A loop tryptophan sits at one edge of the binding site on this target, a decarboxylase family protein from Oleiagrimonas sp. The site extends across charged helices and a short strand to a loop rich in aspartate. The binder is an antibody Fv, numbered sequentially along each chain.

Target sequence: MVALPGGCGTLEELFEAITLKRLGLYFKPIVLLDTDGLFAPLTAYLDRLIDARFMNPEHAAMWQRVATPENVLPAIRATPDWRGDARARAVPR

Starting Fv: VH: DVKLQESGGGSVKLGGSLKLSCVVSGFTFSFFSMSWVRQTPEKRLELVAVIWGNGSLTYYPDNVKGRFTISRDNAENTLYLQMSSLKSEDTALYYCARGYSNFSPLAYWGQGTSVTVSS VL: DIQLTQSPASLAVSLGQRATISCRASQSKGRYFQFYIHWYQHKPGQPPKLLIKYADQLHSGVPARFSGSGSGTDFTLNIHPVEEEDTATYYCQHDYDLPLTFGGGTKLEIK

Co-folded model of the target and the binder:
Amino acid sequence: MVALPGGCGTLEELFEAITLKRLGLYFKPIVLLDTDGLFAPLTAYLDRLIDARFMNPEHAAMWQRVATPENVLPAIRATPDWRGDARARAVPR
Amino acid sequence: DVKLQESGGGSVKLGGSLKLSCVVSGFTFSFFSMSWVRQTPEKRLELVAVIWGNGSLTYYPDNVKGRFTISRDNAENTLYLQMSSLKSEDTALYYCARGYSNFSPLAYWGQGTSVTVSS
Amino acid sequence: DIQLTQSPASLAVSLGQRATISCRASQSKGRYFQFYIHWYQHKPGQPPKLLIKYADQLHSGVPARFSGSGSGTDFTLNIHPVEEEDTATYYCQHDYDLPLTFGGGTKLEIK
């Protein structure tokens, strides 16, 4: 999945992919292409969820944010294989 | 707890080589990008290299590109920096660092290992 | 490359007063460039410590007397009230793209 900046429909699709990936039901890379920085507040918020223990730091490996289109393919290739103990990783620590 | 411990620093002659290591624990190493950052004698902080979690992608600033190689052994939880063709401007305290959730901001740092390049 | 210029290079502040440290970027990238600006505290003999993420978000465990602000090309770190333990060098940093670059640092002393 490559997400571009958009409204609530785009965010719903993004969070659905993140949630399914956390639960071990989705395994494809999730890339946020953020040429204008619109996703930066969102990723800052996701870091706050990690601070509050709603998510583990390893969960941030489910997605990648890139600023330029030429970095999309490298980010896809750098995404770790999520399929292993995904359900065990879903539990907040 | 996240722990990062550098080693391998020392004194080396101009044009010489040195390999730094950083042993990590407290997190799933293969999921995180790692960086080497150095502090010069003038107290400037400079990125030296970045390596992504599976090792498939690396980045080097122009001033070290071709001379330094970052690598990782995910089975041994160890990050490396191979330095060669060393110059006097490479004299610095070398830190290994991990980002908070991405490769930056840099939330976790080791204590650093000192490299001195002398004529 | 984006260059960050910090001012002042050094600053002496009385206990309990306000310290203000500026960071100017050579250019601004995108609408929300402030979300790529971070601040670090560095005391000798210790590793750097992350203080502020995304221009104004306090990192976990950092005291509330630290705050950040800014947008466009101009960013500020404030410390109020200043305490003796705040003697350190402070760095701003951007991560919009690679290479990550740091400001030149601002040394804070308690007078």

All structures and outcomes here come from computational predictions of the interface, not from measurement. Each variant is built from the best design so far, called the incumbent.

## Variant 1: three aromatic residues

Heavy-chain F31L with light-chain F35G/Y96F is predicted to make the Fv a much tighter binder. Heavy-chain L31 keeps the phenylalanine's contacts with target E58, A61, P80, W82 and R89. Light-chain G35 trades packing against target A40 and P41 for a backbone hydrogen bond to R65, perhaps helped by glycine's flexibility, while light-chain F96 adds contact with target T68. No single edit can take the credit, and all three are carried forward.

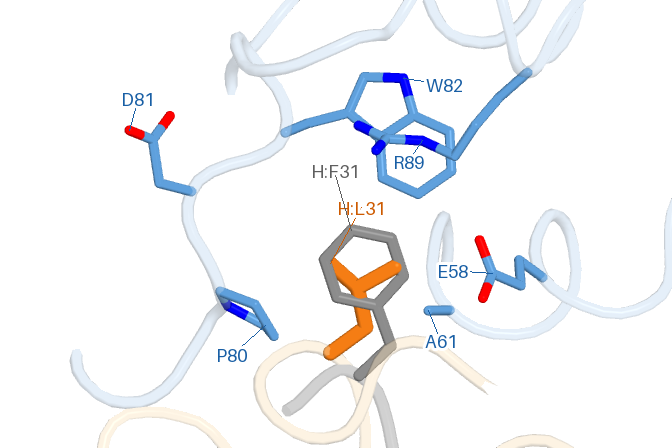
Heavy-chain F31L is shown near target E58, W82 and R89, with the old side chain gray, the new one orange and target residues blue. Here and below, any dashes link polar atoms that lie close in one sampled model; the text follows the consensus of the predictions, so the two can differ.

## Variant 2: two glutamates

The modelled grip of the heavy-chain F32E, light-chain R31E variant is much looser than before. Heavy-chain E32 loses the ring's packing against target E58 and A61. Light-chain E31 keeps a backbone bond to target D36 but forfeits the salt bridge. Each new carboxylate lies near an acidic target residue, so repulsion is a plausible cause. The incumbent stays.

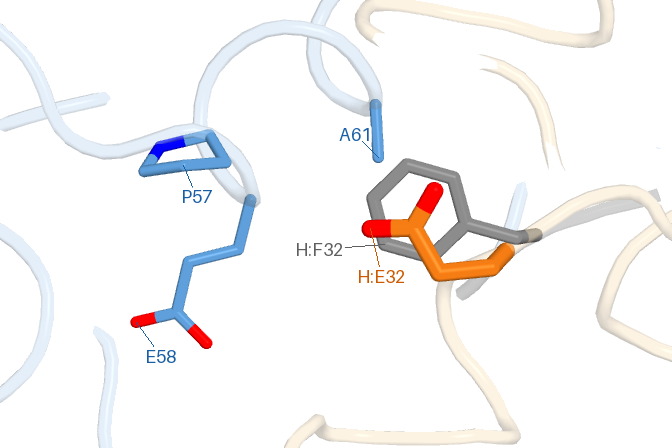
Heavy-chain F32E is shown with target P57, E58 and A61.

## Variant 3: light-chain positions 36 and 60

When you put light-chain Y36Q/S60R into the binder, predicted affinity falls. The tyrosine hydrogen-bonds to the backbone of target D34 and G37 and rests against G37, R65 and A67; glutamine retains only the R65 contact. Light-chain R60 also approaches the like charge of target R53. Either change could contribute, and neither is kept.

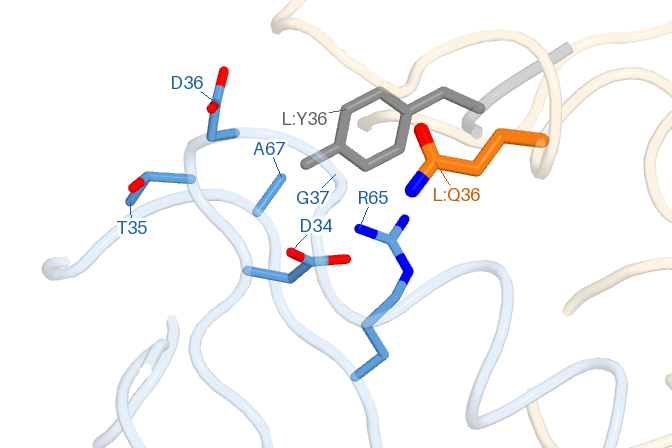
Light-chain Y36Q is shown with target D34, G37, R65 and A67.

## Variant 4: a loop and the framework

Light-chain G35Y/K53L gives a weaker predicted binder than the incumbent. Tyrosine recovers the starting design's packing against target A40 and P41 but loses glycine's backbone bond to R65. Leucine, in the framework, cannot replace lysine's salt bridge to target D47. These polar losses may outweigh the added packing, and both edits are dropped.

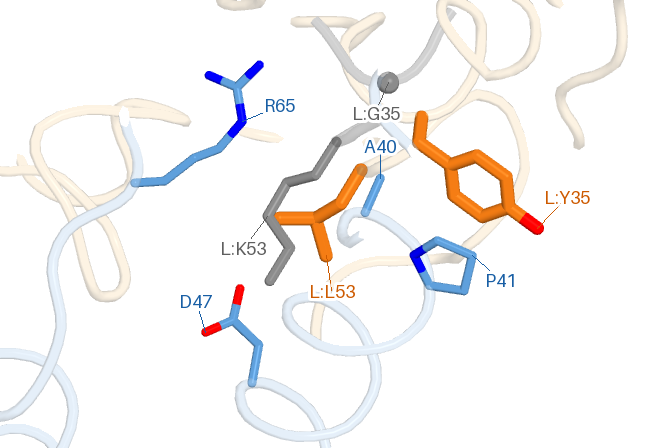
Light-chain G35Y/K53L is shown with target A40, P41, D47 and R65.

## Variant 5: tryptophan in CDR-L1

Light-chain Y36W is expected to make the Fv a tighter binder. Tryptophan keeps the hydrogen bond to the target's G37 backbone and the packing against G37 and R65. It gives up target D34 and A67 but reaches F39, A40 and T43. The broader indole ring probably spans the junction of loop and helix more fully. This variant becomes the incumbent.

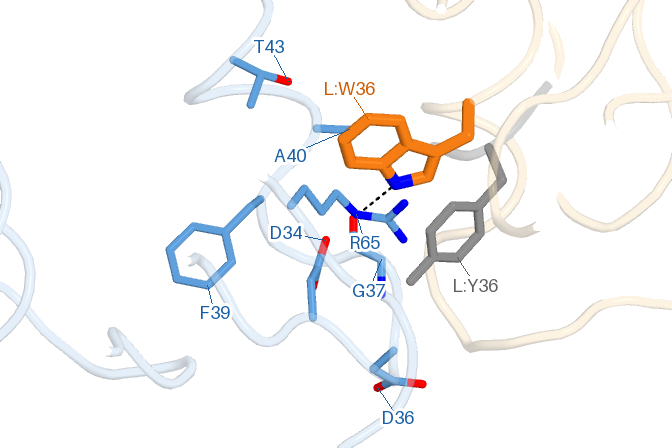
Light-chain Y36W is shown with target G37, F39, A40, T43 and R65.

## Variant 6: two hydroxyl groups

With heavy-chain F32Y and light-chain F96Y, the computed grip is looser than before. Heavy-chain Y32 exchanges packing against target E58 and A61 for hydrogen bonds to the P57 and E58 backbone. Light-chain Y96 bonds to the backbone of target T35 but loses contact with D36. A hydroxyl must shed water to enter an interface, and these bonds may not repay that cost. Both phenylalanines stay.

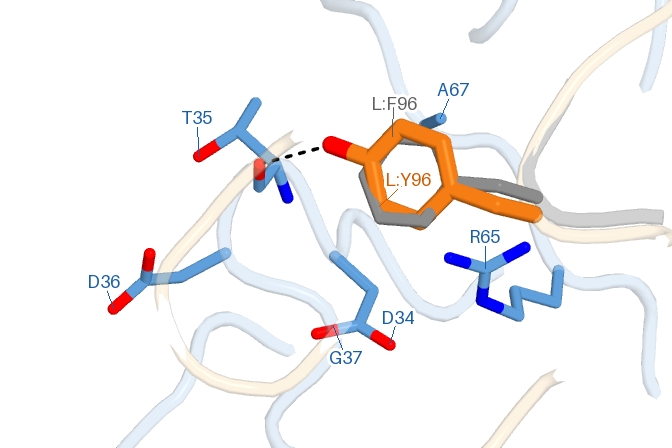
Light-chain F96Y is shown with target T35, D36, G37 and A67.

## Variant 7: three peripheral positions

Introducing heavy-chain S56I/N102L and light-chain F33R lowers predicted affinity. All three original residues only graze the target. Heavy-chain L102 gains a backbone bond to target Q64 and contacts with N71, P74 and A75, while the other replacements find no lasting partner. Elsewhere, bonds to the backbone of target D36, G37 and D47 disappear, suggesting that the fit has shifted. The edits are discarded.

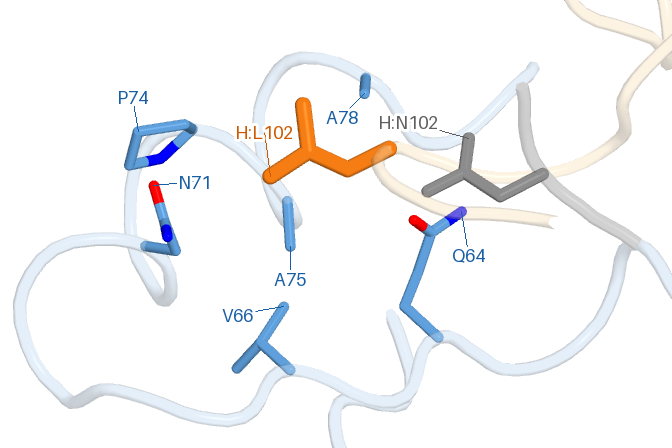
Heavy-chain N102L is shown with target Q64, N71, P74 and A75, the old binder overlaid on the new pose.

## Variant 8: exchanging rings and charges

Built from the incumbent, the heavy-chain L31F/Y100R, light-chain K29Y variant is predicted to be the weaker binder. Heavy-chain R100 forms salt bridges with target D47 and D51 but loses tyrosine's contact with I50. Heavy-chain F31 trades target E58 for A61 and P80, and light-chain Y29 engages nothing consistently. The new salt bridges are not enough to carry this combination, so the incumbent stands.

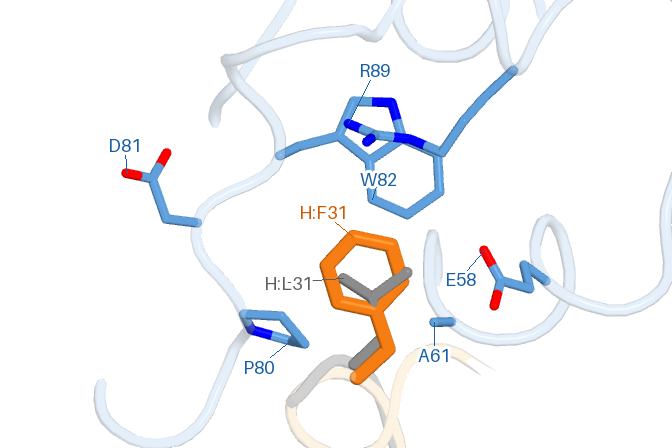
Heavy-chain L31F is shown with target E58, A61, P80, W82 and R89.

## Variant 9: heavy-chain positions 56 and 106

Heavy-chain S56A/L106M leaves predicted binding neither tighter nor looser. Alanine, like serine, merely brushes target R77 and A78, and neither leucine nor methionine holds a contact with the target. Modest changes at such marginal positions probably have little to disturb. The incumbent is retained.

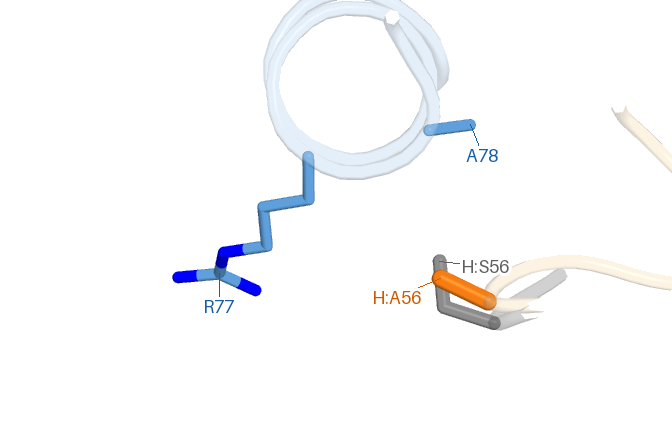
Heavy-chain S56A is shown with target R77 and A78.

## Variant 10: three smaller side chains

The modelled grip of the heavy-chain L31P/W52V, light-chain D97S variant is far looser. Proline touches only target P80, abandoning leucine's contacts with E58, W82 and R89. Valine still meets target A78 but cannot supply tryptophan's hydrogen bond to Q64. Light-chain D97 has little contact to lose, so the heavy-chain edits are the likelier causes. None is kept.

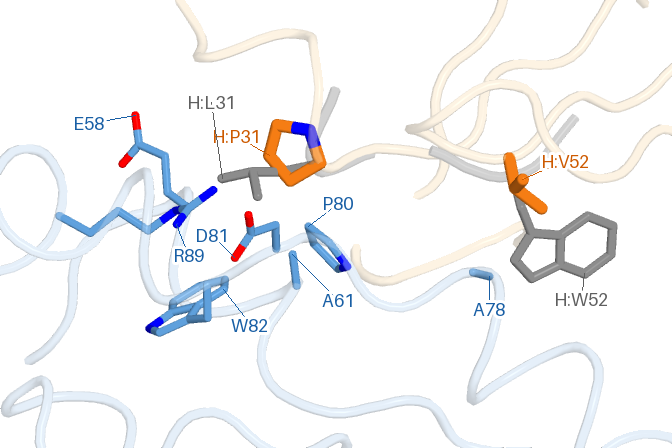
Heavy-chain L31P/W52V is shown with target E58, A78, P80, W82 and R89.

## Variant 11: light-chain positions 32 and 60

When light-chain Y32F/S60R goes into the binder, predicted affinity holds. Phenylalanine preserves tyrosine's backbone bond to target D36 and its packing against D36, G37 and L38, suggesting that the hydroxyl is dispensable. In this setting light-chain R60 forms a salt bridge with target D51, yet the pair brings no clear gain and is not adopted.

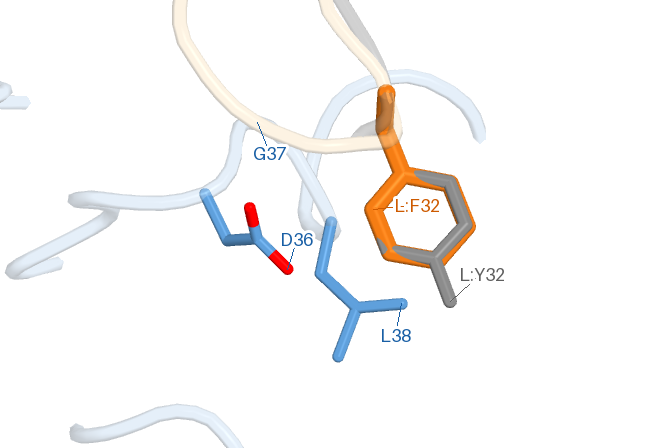
Light-chain Y32F is shown with target D36, G37 and L38.

## Variant 12: aspartate in CDR-L1

Light-chain Y32D yields a much weaker predicted binder. The backbone bond to target D36 survives, but the ring's packing across D36, G37 and L38 vanishes. Neighbouring light-chain R31 also loses its salt bridge to target D36. Taken with the phenylalanine variant, this suggests that the ring matters and that negative charge suits this acidic loop poorly. Tyrosine stays.

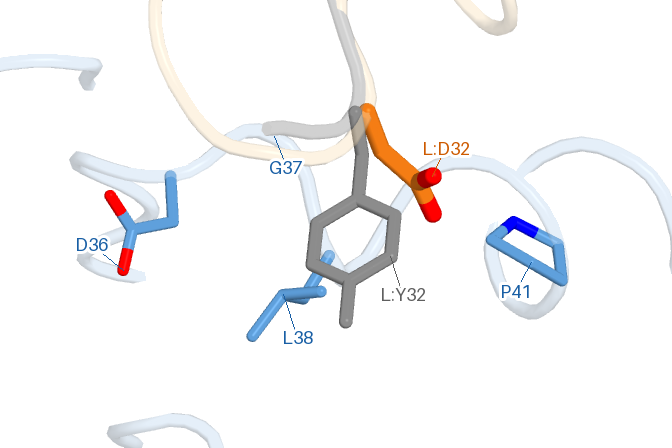
Light-chain Y32D is shown with target D36, G37, L38 and P41.

## Variant 13: proline and leucine

Heavy-chain N102P with light-chain R31L is predicted to make the Fv a far looser binder. Leucine still touches target D36 but loses the salt bridge and the backbone-to-backbone bond. Proline hardly meets target Q64, though it may constrain CDR-H3. The edits cannot be separated, but a large loss again accompanies removal of light-chain R31. The incumbent remains.

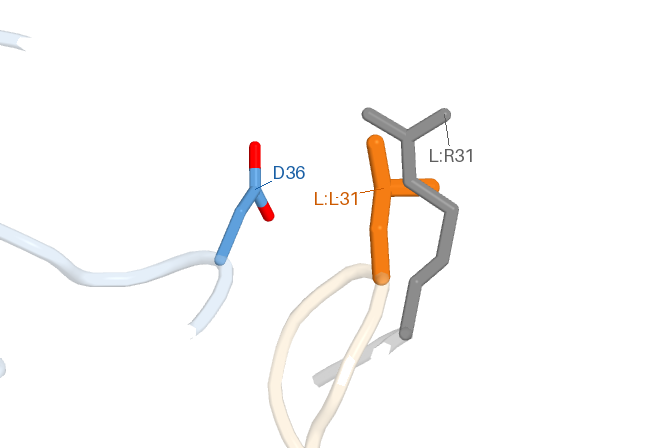
Light-chain R31L is shown with target D36.

## Variant 14: glycine and isoleucine

With heavy-chain P105G and light-chain Q57I, the computed grip is tighter than before. The edited residues' contacts do not explain it: neither proline nor glycine engages the target, and isoleucine gives up glutamine's hold on target A44 while only skimming R48. Elsewhere, heavy-chain F32 gains contact with target A60 and heavy-chain S101 bonds to target D47, possibly because a freer CDR-H3 settles differently. Both edits are carried forward.

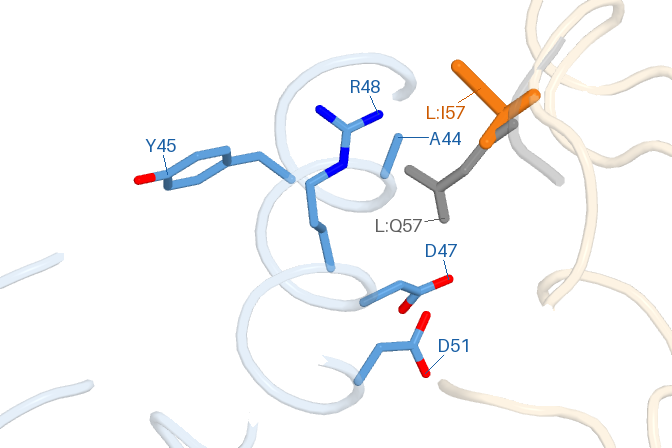
Light-chain Q57I is shown with target A44, D47 and R48.

## Variant 15: edits in three loops

Adding heavy-chain N54D and light-chain W36Y/Y54Q makes predicted affinity fall sharply. Aspartate lacks asparagine's side-chain hydrogen-bond donor, and the bonds to the backbone of target R77, A78 and T79 are lost. Light-chain Y36 no longer reaches target F39 or T43. Light-chain Q54 bonds only to the backbone of target A40, whereas tyrosine lies along the helix as far as D47. All three losses may contribute, and the edits are dropped.

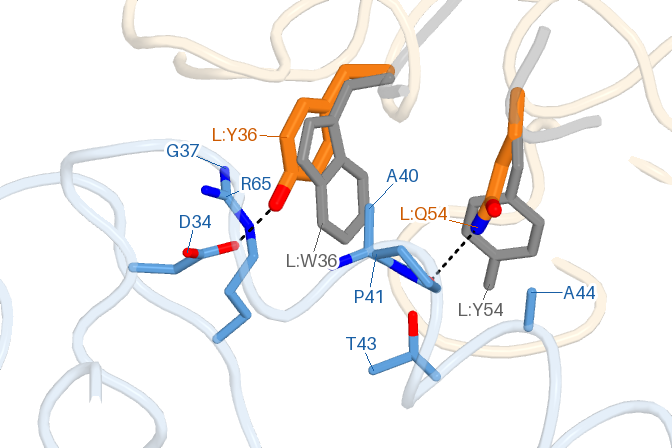
Light-chain W36Y/Y54Q is shown with target G37, A40, T43, A44 and R65.

## Variant 16: tyrosine in CDR-H1

The heavy-chain L31Y variant is modelled as a weaker binder than the incumbent. Tyrosine adds contacts with target A61 and P80 and a hydrogen bond to R89, but leaves E58. Heavy-chain S101 also loses its bond to target D47. The bulkier ring may disturb the wider fit, consistent with leucine being in the better design in both comparisons with phenylalanine. Leucine stays.

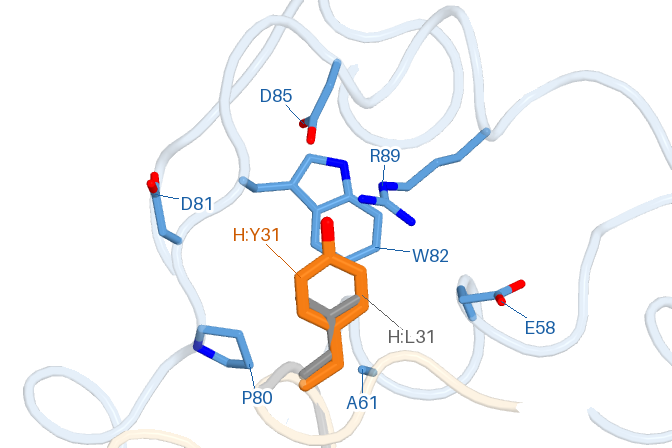
Heavy-chain L31Y is shown with target E58, A61, P80, W82 and R89.

## Variant 17: phenylalanine in CDR-L2

Light-chain I57F is expected to make binding neither tighter nor looser. The ring settles against target A44 and R48, where isoleucine makes only glancing contact with R48. This extra packing apparently adds little, and the incumbent is kept.

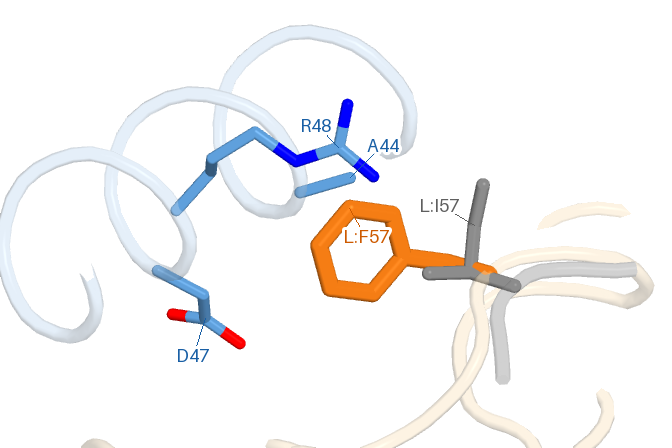
Light-chain I57F is shown with target A44, D47 and R48.

## Variant 18: valine, glutamate and glutamine

The predicted grip of the heavy-chain F32V/W52E, light-chain I57Q variant is much looser. Valine loses phenylalanine's contacts with target E58, A60 and A61, and glutamate keeps target A78 but lacks tryptophan's bond to Q64. Light-chain Q57 touches target A44 and bonds to R48, seemingly too little to offset removing both rings. The incumbent stands.

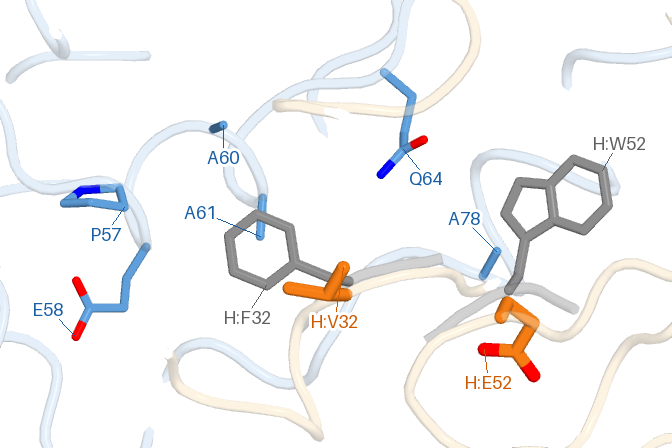
Heavy-chain F32V/W52E is shown with target E58, A60, A61, Q64 and A78.

## The resulting design

Variant 14 is the best overall, with a confidently modelled interface and much tighter predicted binding than the starting Fv. It carries heavy-chain F31L/P105G and light-chain F35G/Y36W/Q57I/Y96F.

Final Fv: VH: DVKLQESGGGSVKLGGSLKLSCVVSGFTFSLFSMSWVRQTPEKRLELVAVIWGNGSLTYYPDNVKGRFTISRDNAENTLYLQMSSLKSEDTALYYCARGYSNFSGLAYWGQGTSVTVSS VL: DIQLTQSPASLAVSLGQRATISCRASQSKGRYFQGWIHWYQHKPGQPPKLLIKYADILHSGVPARFSGSGSGTDFTLNIHPVEEEDTATYYCQHDFDLPLTFGGGTKLEIK

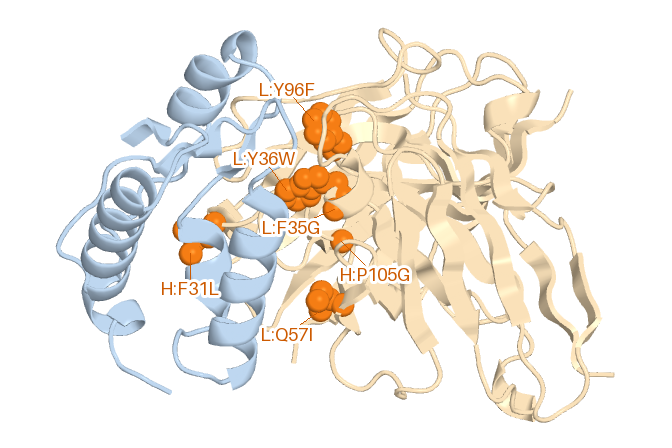
The final complex is shown with the target pale blue, the binder pale orange and side chains that differ from the start as orange spheres.

Around target D36 and the following helix, the predictions favor positive charge flanked by aromatic rings. In the light chain, that means arginine at 31, tyrosine or phenylalanine at 32 and tryptophan at 36, supported by G35, K53, Y54 and F96.

In the heavy chain, they favor leucine at 31 against target W82 and R89, and phenylalanine at 32 against target E58 and A61. Heavy-chain W52, N54 and Y100 combine packing with hydrogen bonds to target Q64, the backbone around A78, and D47 and D51, respectively. Single edits support the preferences at heavy-chain 31 and light-chain 32 and 36; the others are inferred from combinations.

The predictions disfavor acidic side chains facing target D36 or E58, removal of well-seated rings, and new hydrogen bonds or salt bridges gained at the expense of existing packing.